# Shaping a minibinder against a Streptomyces RICIN domain-containing protein

The target is a RICIN domain-containing protein from Streptomyces.

Target sequence: MFKISNRALISVSLGALTAITLSTGAASAKPQLYAPITNFKSDTCLSLANGGSTANNVSAILYTCLSGASEQSWEPQGSTYVNLKSGKCLSLADGGSTANGTKAIQYTCNGGPEQSWYLSNGEMVSGKNSNKCLSTQNGGTANNTNVVIYDCNGAPEQQWSWLF

Starting binder: MKIEVEKKIDEKTGKEYLLFEVDNGSIIVSNLNLEPFEEQLEELKEDLKNAKSEYVKEKFELAIKKLEIVIEKFKEIMQ

In silico complex, binder last:
């Protein structure tokens, strides 16, 4: 069943869709597919603070999943997750620290281990420290809750899925 | 569950892409290729097989159902 009842919402992201083709001509062997990353505990999306700012060091946060929100659209390219809106990678603050509570951020893609993530069985494990997982700060679920690194513990706030 | 698809044209490149609107956001497919969806479906099935709690099993079951619908709609719109 094909319904295009909310086409106005789609038009907001059209400029961001032109960004899909900007970084990929030579860099990826796989077709480009951007999709949300959702948290199982909150049922909301991995997003970027400050209205989806494209700057380096902008904090990753939980936010209600929004139709057409390019800052909530991510593509795995190998072990990196590239943001559709900014073309930047999911990374760690504080020089790539893996200490508990360090904020996840977006940052210029650089191939560093703090930008490497392995998603399996709902866990997003840091490529820099395999004992650390992407989590929500203090297990929070509200909009604007910081996304942080924390000891892997299997809790629902550490369960994520890309493309459902 | 509401899943809709639209074929669109990128105004700057003239190339077609698909936009899926789903309950939990948007999926953007710039190369009109089914393979990434099929690969993700296999990953979700493995995740379901390995899931150890009812809560996690239910999440993966729902994800699989949604993705199967997306694949079906992809095939229909690309005929």
């Amino acid at each position: 069943m094909f319904k295009i009842s909310n086409r106005a919402l789609i038009s907001v992201s059209l400029g961001a869709l032109t960004a899909i083709t900007l970084s990929t001509g030579a860099a990826s062997a796989k077709p480009q597919l951007y999709a949300p990353i959702t948290n199982f505990k909150s049922d909301t999306c991995l997003s970027l603070a400050n209205g989806g700012s494209t700057a380096n060091n902008v904090s990753a946060i939980l936010y209600t999943c929004l139709s057409g929100a390019s800052e909530q659209s991510w593509e795995p390219q190998g072990s990196t997750y590239v943001n559709l809106k900014s073309g930047k990678c999911l990374s760690l603050a504080d020089g790539g620290s893996t200490a508990n509570g360090t904020k996840a951020i977006q940052y210029t893609c650089n191939g560093g281990p703090e930008q490497s993530w392995y998603l399996s069985n709902g866990e997003m494990v840091s490529g820099k420290n395999s004992n650390k997982c992407l989590s929500t700060q203090n297990g929070g679920t509200a909009n604007n809750t910081n996304v942080v690194i924390y000891d892997c513990n299997g809790a629902p706030e550490q369960q994520w899925s890309w493309l459902f | 569950m509401k899943i809709e698809v639209e074929k669109k044209i990128d105004e700057k490149t003239g190339k077609e892409y698909l936009l899926f609107e789903v309950d939990n956001g948007s999926i953007i497919v710039s190369n009109l290729n089914l393979e990434p969806f099929e690969e993700q479906l296999e990953e979700l099935k493995e995740d379901l097989k390995n899931a150890k709690s009812e809560y996690v099993k239910e999440k993966f079951e729902l994800a699989i159902k949604k993705l199967e619908i997306v694949i079906e709609k992809f095939k229909e719109i690309m005929q």

All structures and binding effects described here are computed, and none has been measured.

## The helices and the first strand

Problem: In binder helix 1, D47 rests against target N121 and hydrogen-bonds to its backbone, while N50 grazes the same residue. What does D47K/N50K do?

Solution: Computed binding goes down sharply. The binder shifts, the hydrogen bond disappears, and the lysines only brush target L119 and N121. Lysine probably cannot replace the short, hydrogen-bond-accepting aspartate, though this step does not separate the two mutations.

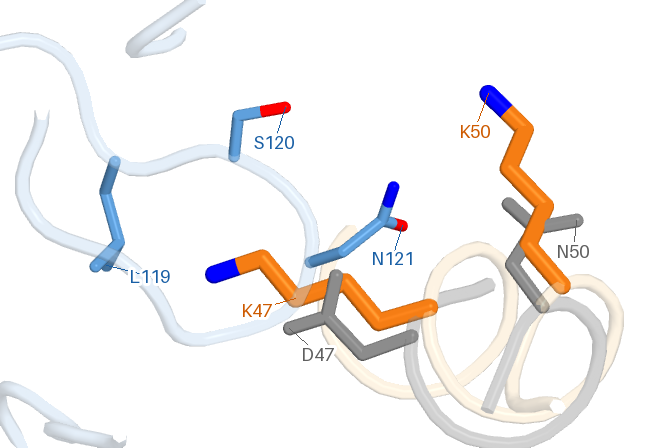
D47K/N50K near target L119, S120 and N121, with old side chains gray, new ones orange and target residues blue. These views use one predicted model apiece and draw its polar contacts as dashes; the text goes by what most predictions agree on, which may be fewer bonds.

Problem: Binder V5, in strand 1, has no lasting target contact, whereas L67 in helix 2 lies against target F164. How does V5F/L67Y fare?

Solution: Predicted binding is much weaker, and no reliable complex emerges. The larger rings may crowd either target F164 or the binder's own core.

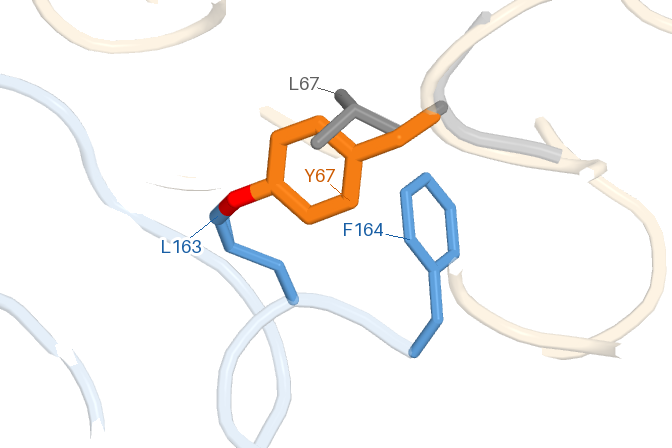
L67Y beside target L163 and F164.

Problem: D47T/K59A changes the binder's hydrogen-bond partner for target N121 and a helix 2 lysine that leans on target F40 and forms a salt bridge with target D43. What follows?

Solution: The pair is strongly disfavored by the calculation, which cannot place the binder with confidence. Removing two polar anchors at once is a plausible cause.

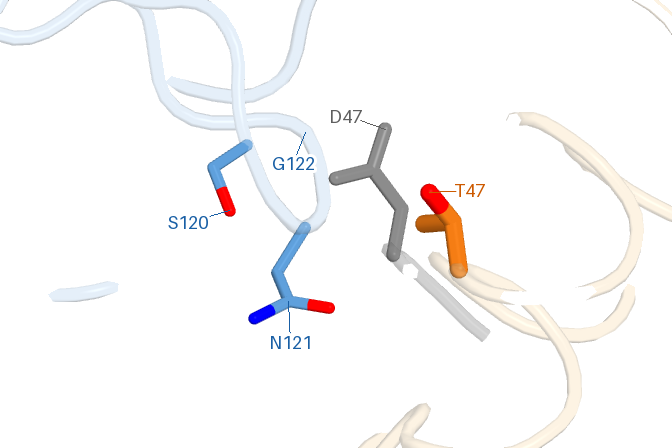
D47T near target S120, N121 and G122.

Problem: Binder K2 and E4, in strand 1, make no consistent contact with the target. Does K2R/E4D matter?

Solution: Predicted affinity holds about level, so the parent sequence, the best design so far, is kept. Both mutations preserve charge and stay off the interface, although binder L67 picks up target L163.

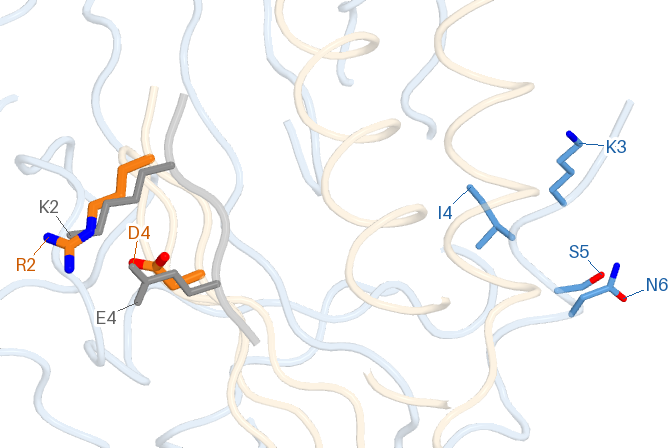
K2R/E4D with target K3, I4, S5 and N6.

## The loops, helices and third strand

Problem: Binder K12 sits in a loop without a steady partner, and P36 in helix 1 nestles against target P31 and L33. What comes of K12R/P36V?

Solution: Computed binding is about the same. R12 skims target T21, and V36 skims target L33. The binder shifts, losing contacts at target P31 and Q32 but gaining hydrogen bonds to T38 and S67, which may compensate.

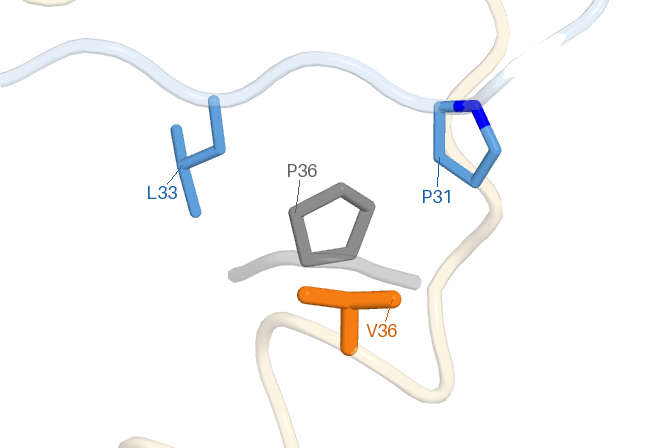
P36V beside target P31 and L33.

Problem: Binder Y55, in helix 2, lies against target F40 and P156 and hydrogen-bonds to the backbone of target F40 and K41. What happens with D47K/Y55E, which also alters the partner of target N121?

Solution: Predicted affinity falls steeply, leaving no trustworthy bound arrangement. Glutamate seems a poor substitute for a ring on this nonpolar patch, but D47K may account for much of the loss.

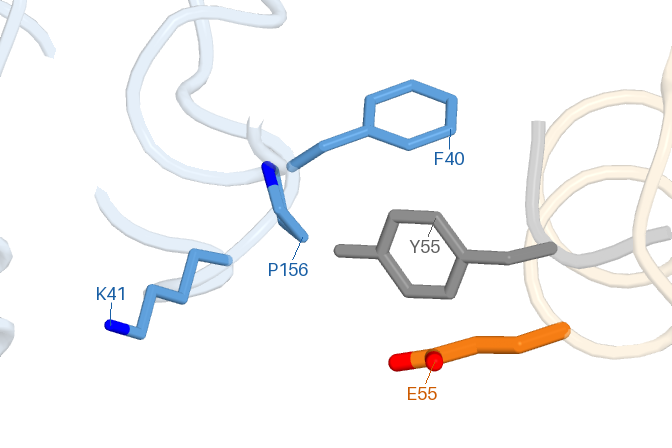
Y55E near target F40, K41 and P156.

Problem: Binder S30, in strand 3, bonds to the backbone of target Q32 through both its backbone and its hydroxyl. What does S30R change?

Solution: Predicted binding is essentially unchanged. Arginine keeps the backbone pairing and lies along target Q32, perhaps making up for the missing hydroxyl.

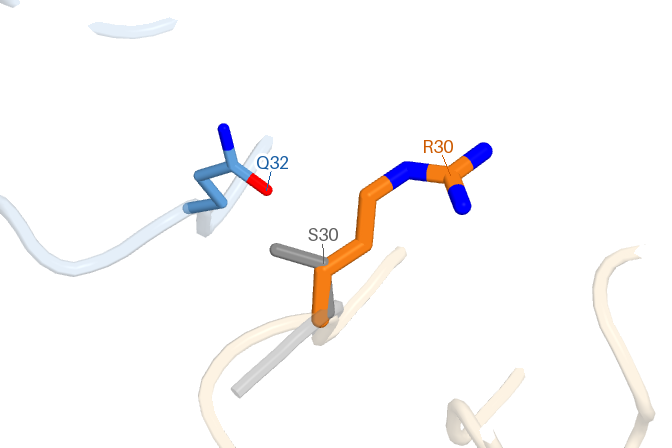
S30R at target Q32, with the old binder laid onto the new pose.

Problem: Binder V29, in strand 3, lightly meets target Q32 and L33, while F60 in helix 2 presses on target F40 and N121. How does V29L/F60L compare?

Solution: The pair is computed to be roughly neutral. L29 settles against target L33 while L60 loses steady contact, so a gain and a loss may cancel.

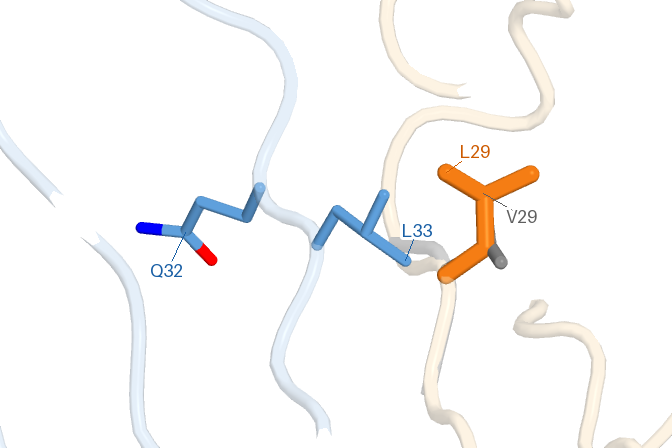
V29L beside target Q32 and L33.

Problem: Binder D47 still hydrogen-bonds to target N121 in the parent sequence. What does D47K do alone?

Solution: Computed binding goes down. K47 only grazes target L119 and N121, and binder N33 and P36 let go of target P31. This isolates a cost at position 47, probably from the lost hydrogen bond, and suggests that the accompanying mutations deepened the earlier losses.

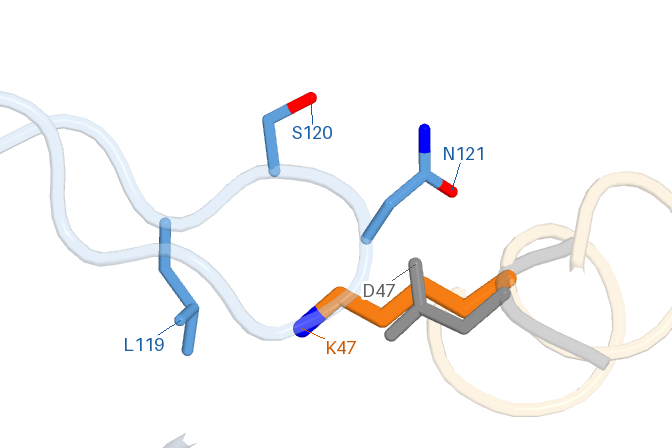
D47K near target L119, S120 and N121.

Problem: Binder I28, in strand 3, pairs backbone to backbone with target Y34. What is the effect of the polar mutation I28Q?

Solution: Predicted affinity hardly moves. Glutamine keeps the pairing, as might be expected of a bond that uses no side-chain atoms.

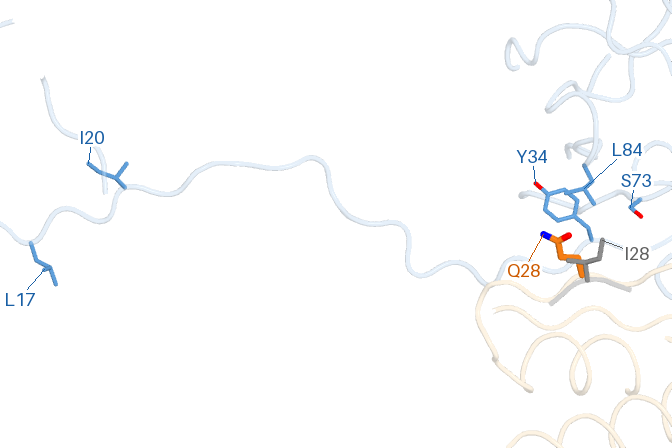
I28Q among target Y34, S73 and L84.

Problem: I28D/Y55F puts a charge on that partner of target Y34 and removes the hydroxyl that bonds to target F40 and K41. What results?

Solution: Computed binding stays about level. D28 retains the pairing and reaches target L84, while F55 still covers target F40 and P156. The ring therefore seems more important than its hydroxyl. The starting binder remains the parent sequence.

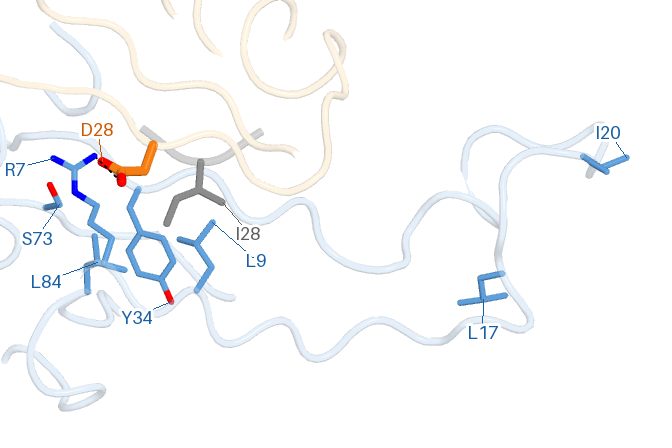
I28D among target R7, Y34, S73 and L84.

## The strands beside target S67 and Y34

Problem: Binder E21, in strand 2, hydrogen-bonds to target S67. What happens when E21I makes it nonpolar?

Solution: Predicted binding is much stronger, and this becomes the parent sequence. I21 itself scarcely reaches target S67, but the binder shifts. Its S26 trades target G68 for P36, and its I27 leaves target A35 and L163 for G68 and S73. Binder V29 now pairs with target Y34, as I28 did before. The gain may come from strand 3 sliding along by one residue.

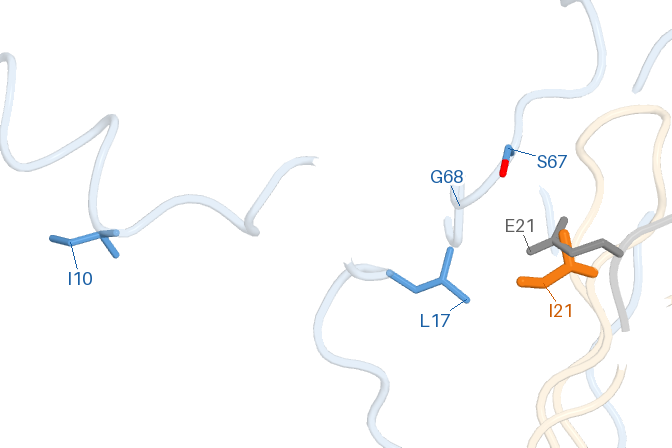
E21I near target S67 and G68.

Problem: Besides pairing with target Y34, binder V29 now leans on target L84. What does V29Y bring?

Solution: Predicted affinity is little changed, and the mutation is set aside. In a shifted pose, Y29 keeps the backbone bond and rests on target Y34 instead of L84, apparently an even trade.

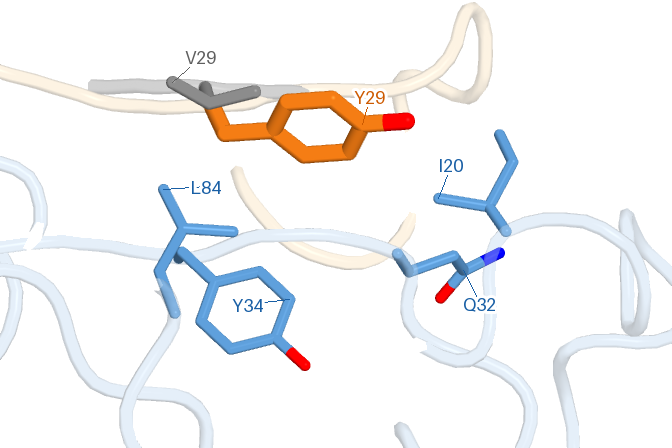
V29Y near target Y34 and L84, with the old binder laid onto the new pose.

Problem: Binder I27 touches target G68 and bonds through its backbone to target S73, while binder Y55 rests on and hydrogen-bonds to target F40. How does I27S/Y55F fare?

Solution: Computed binding goes up, and both mutations enter the parent sequence. S27 hydrogen-bonds to the backbone of target G68, F55 covers target F40 and P156, and binder Y17 meets target I20. A small hydroxyl side chain plausibly suits the loop backbone, though neither mutation is tested alone.

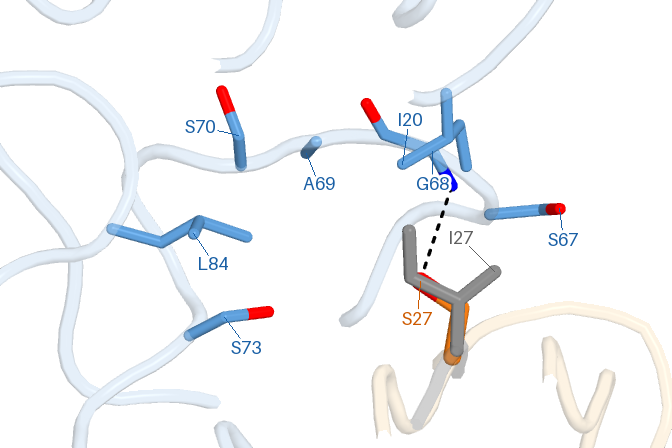
I27S beside target S67, G68, A69 and S73.

## The helices and strands around target F164 and P31

Problem: Binder D47 holds target N121, and K66 in helix 2 lies along target F164. What does D47E/K66F do?

Solution: The pair is computed to be highly unfavorable. E47 keeps the hydrogen bond and touches target S120, and F66 still meets target F164. However, the pose shifts, separating binder L67 from target F164 and breaking a bond from binder N50 to target N121. Added length or bulk may displace the helices, and either mutation could be responsible.

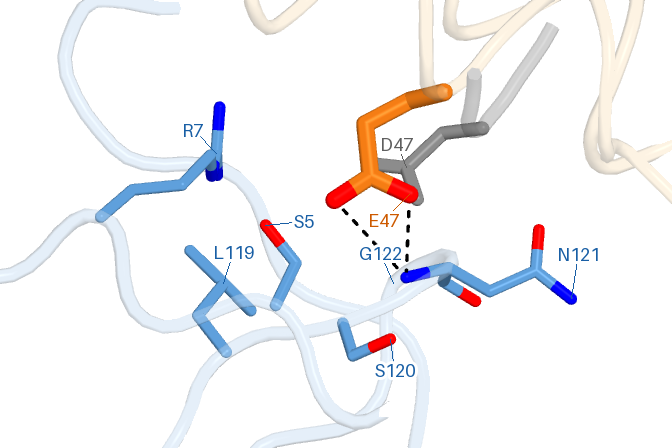
D47E near target S120, N121 and G122.

Problem: Binder I21 grazes target S67, V29 contacts target Y34 and L84, and L44 in helix 1 just reaches target S161 and L163. What comes of I21E/V29Y/L44F?

Solution: Predicted affinity rises, and all three mutations are carried forward. E21 regains its bond to target S67, Y29 keeps its pairing and lies against target S73 and L84, and F44 meets target F164. Hydrogen bonds to target W162 and N121 are lost. Added aromatic contact may outweigh them, but the credit cannot be divided. The new strand pairing evidently persists without I21.

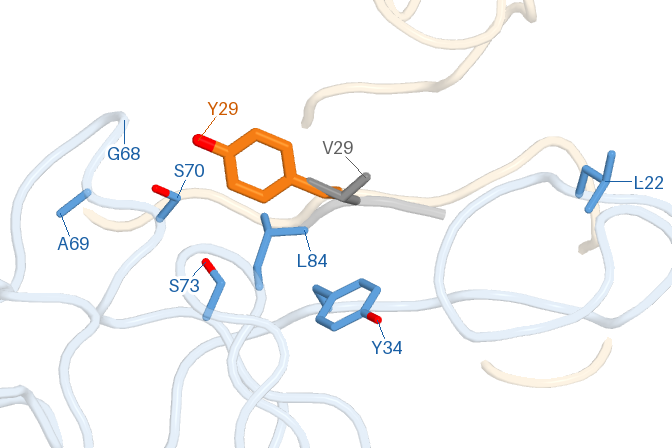
V29Y among target Y34, S73 and L84.

Problem: Binder E35, in helix 1, makes only glancing contact with target P31. What does shortening it with E35D do?

Solution: Predicted binding is about the same, and the parent sequence stands. D35 has no steady partner, suggesting that the old contact contributes little.

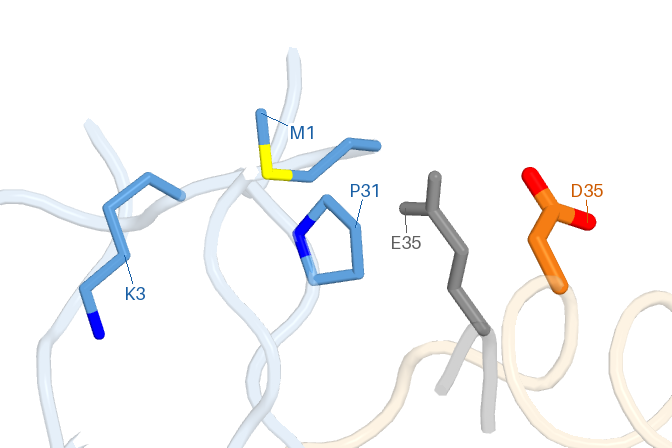
E35D with target M1, K3 and P31.

Problem: Binder V70, in helix 2, sits against target F164. What happens when V70G removes its side chain?

Solution: The step is computed to be about neutral, so valine stays. G70 loses the contact, while binder N50 regains its bond to target N121. The other residues around target F164 may suffice.

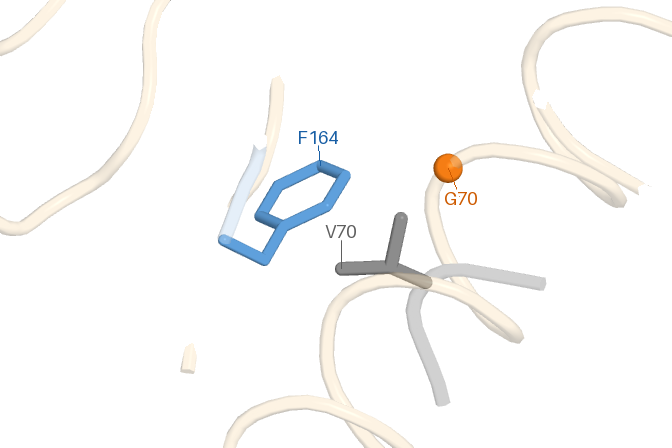
V70G beside target F164.

## The whole interface

The best design carries I27S/V29Y/L44F/Y55F, and its predicted binding is much stronger than the starting binder's, with a confidently modelled interface.

Final binder: MKIEVEKKIDEKTGKEYLLFEVDNGSSIYSNLNLEPFEEQLEEFKEDLKNAKSEFVKEKFELAIKKLEIVIEKFKEIMQ

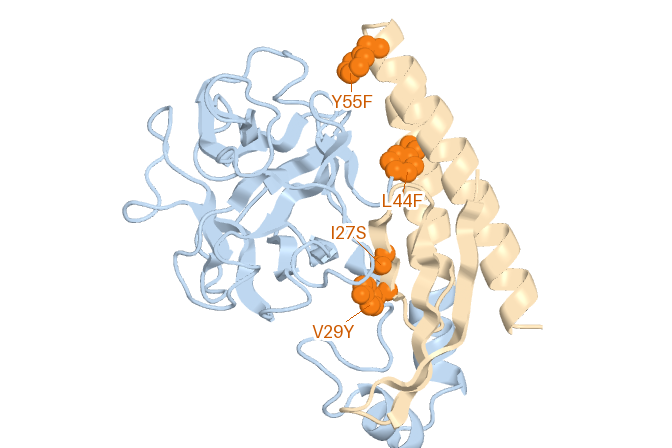
The final complex, with the target pale blue, the binder pale orange and side chains that differ from the start as orange spheres.

The predictions favor a binder strand whose backbone pairs with the target, here through G25 to target S67 and Y29 to target Y34, continued by loop residue N31 to target Q32. A small hydrogen-bonding side chain appears to suit binder position 27, while nonpolar I28, P36 and F37 cover the patch formed by target P31, L33, A35 and L163.

On the binder's helices, the favored design has aspartate at 47 for target N121, lysine at 59 for target D43, and an aromatic ring at 55 for target F40 and P156. It surrounds target F164 with binder F44, A63, L67 and the hydrocarbon stem of K66. Binder positions 35 and 70 look more forgiving.

The predictions argue most directly against lysine at binder position 47. On the evidence of paired mutations only, they also discourage threonine or glutamate there, glutamate at 55, alanine at 59, and large rings at 66 or 67.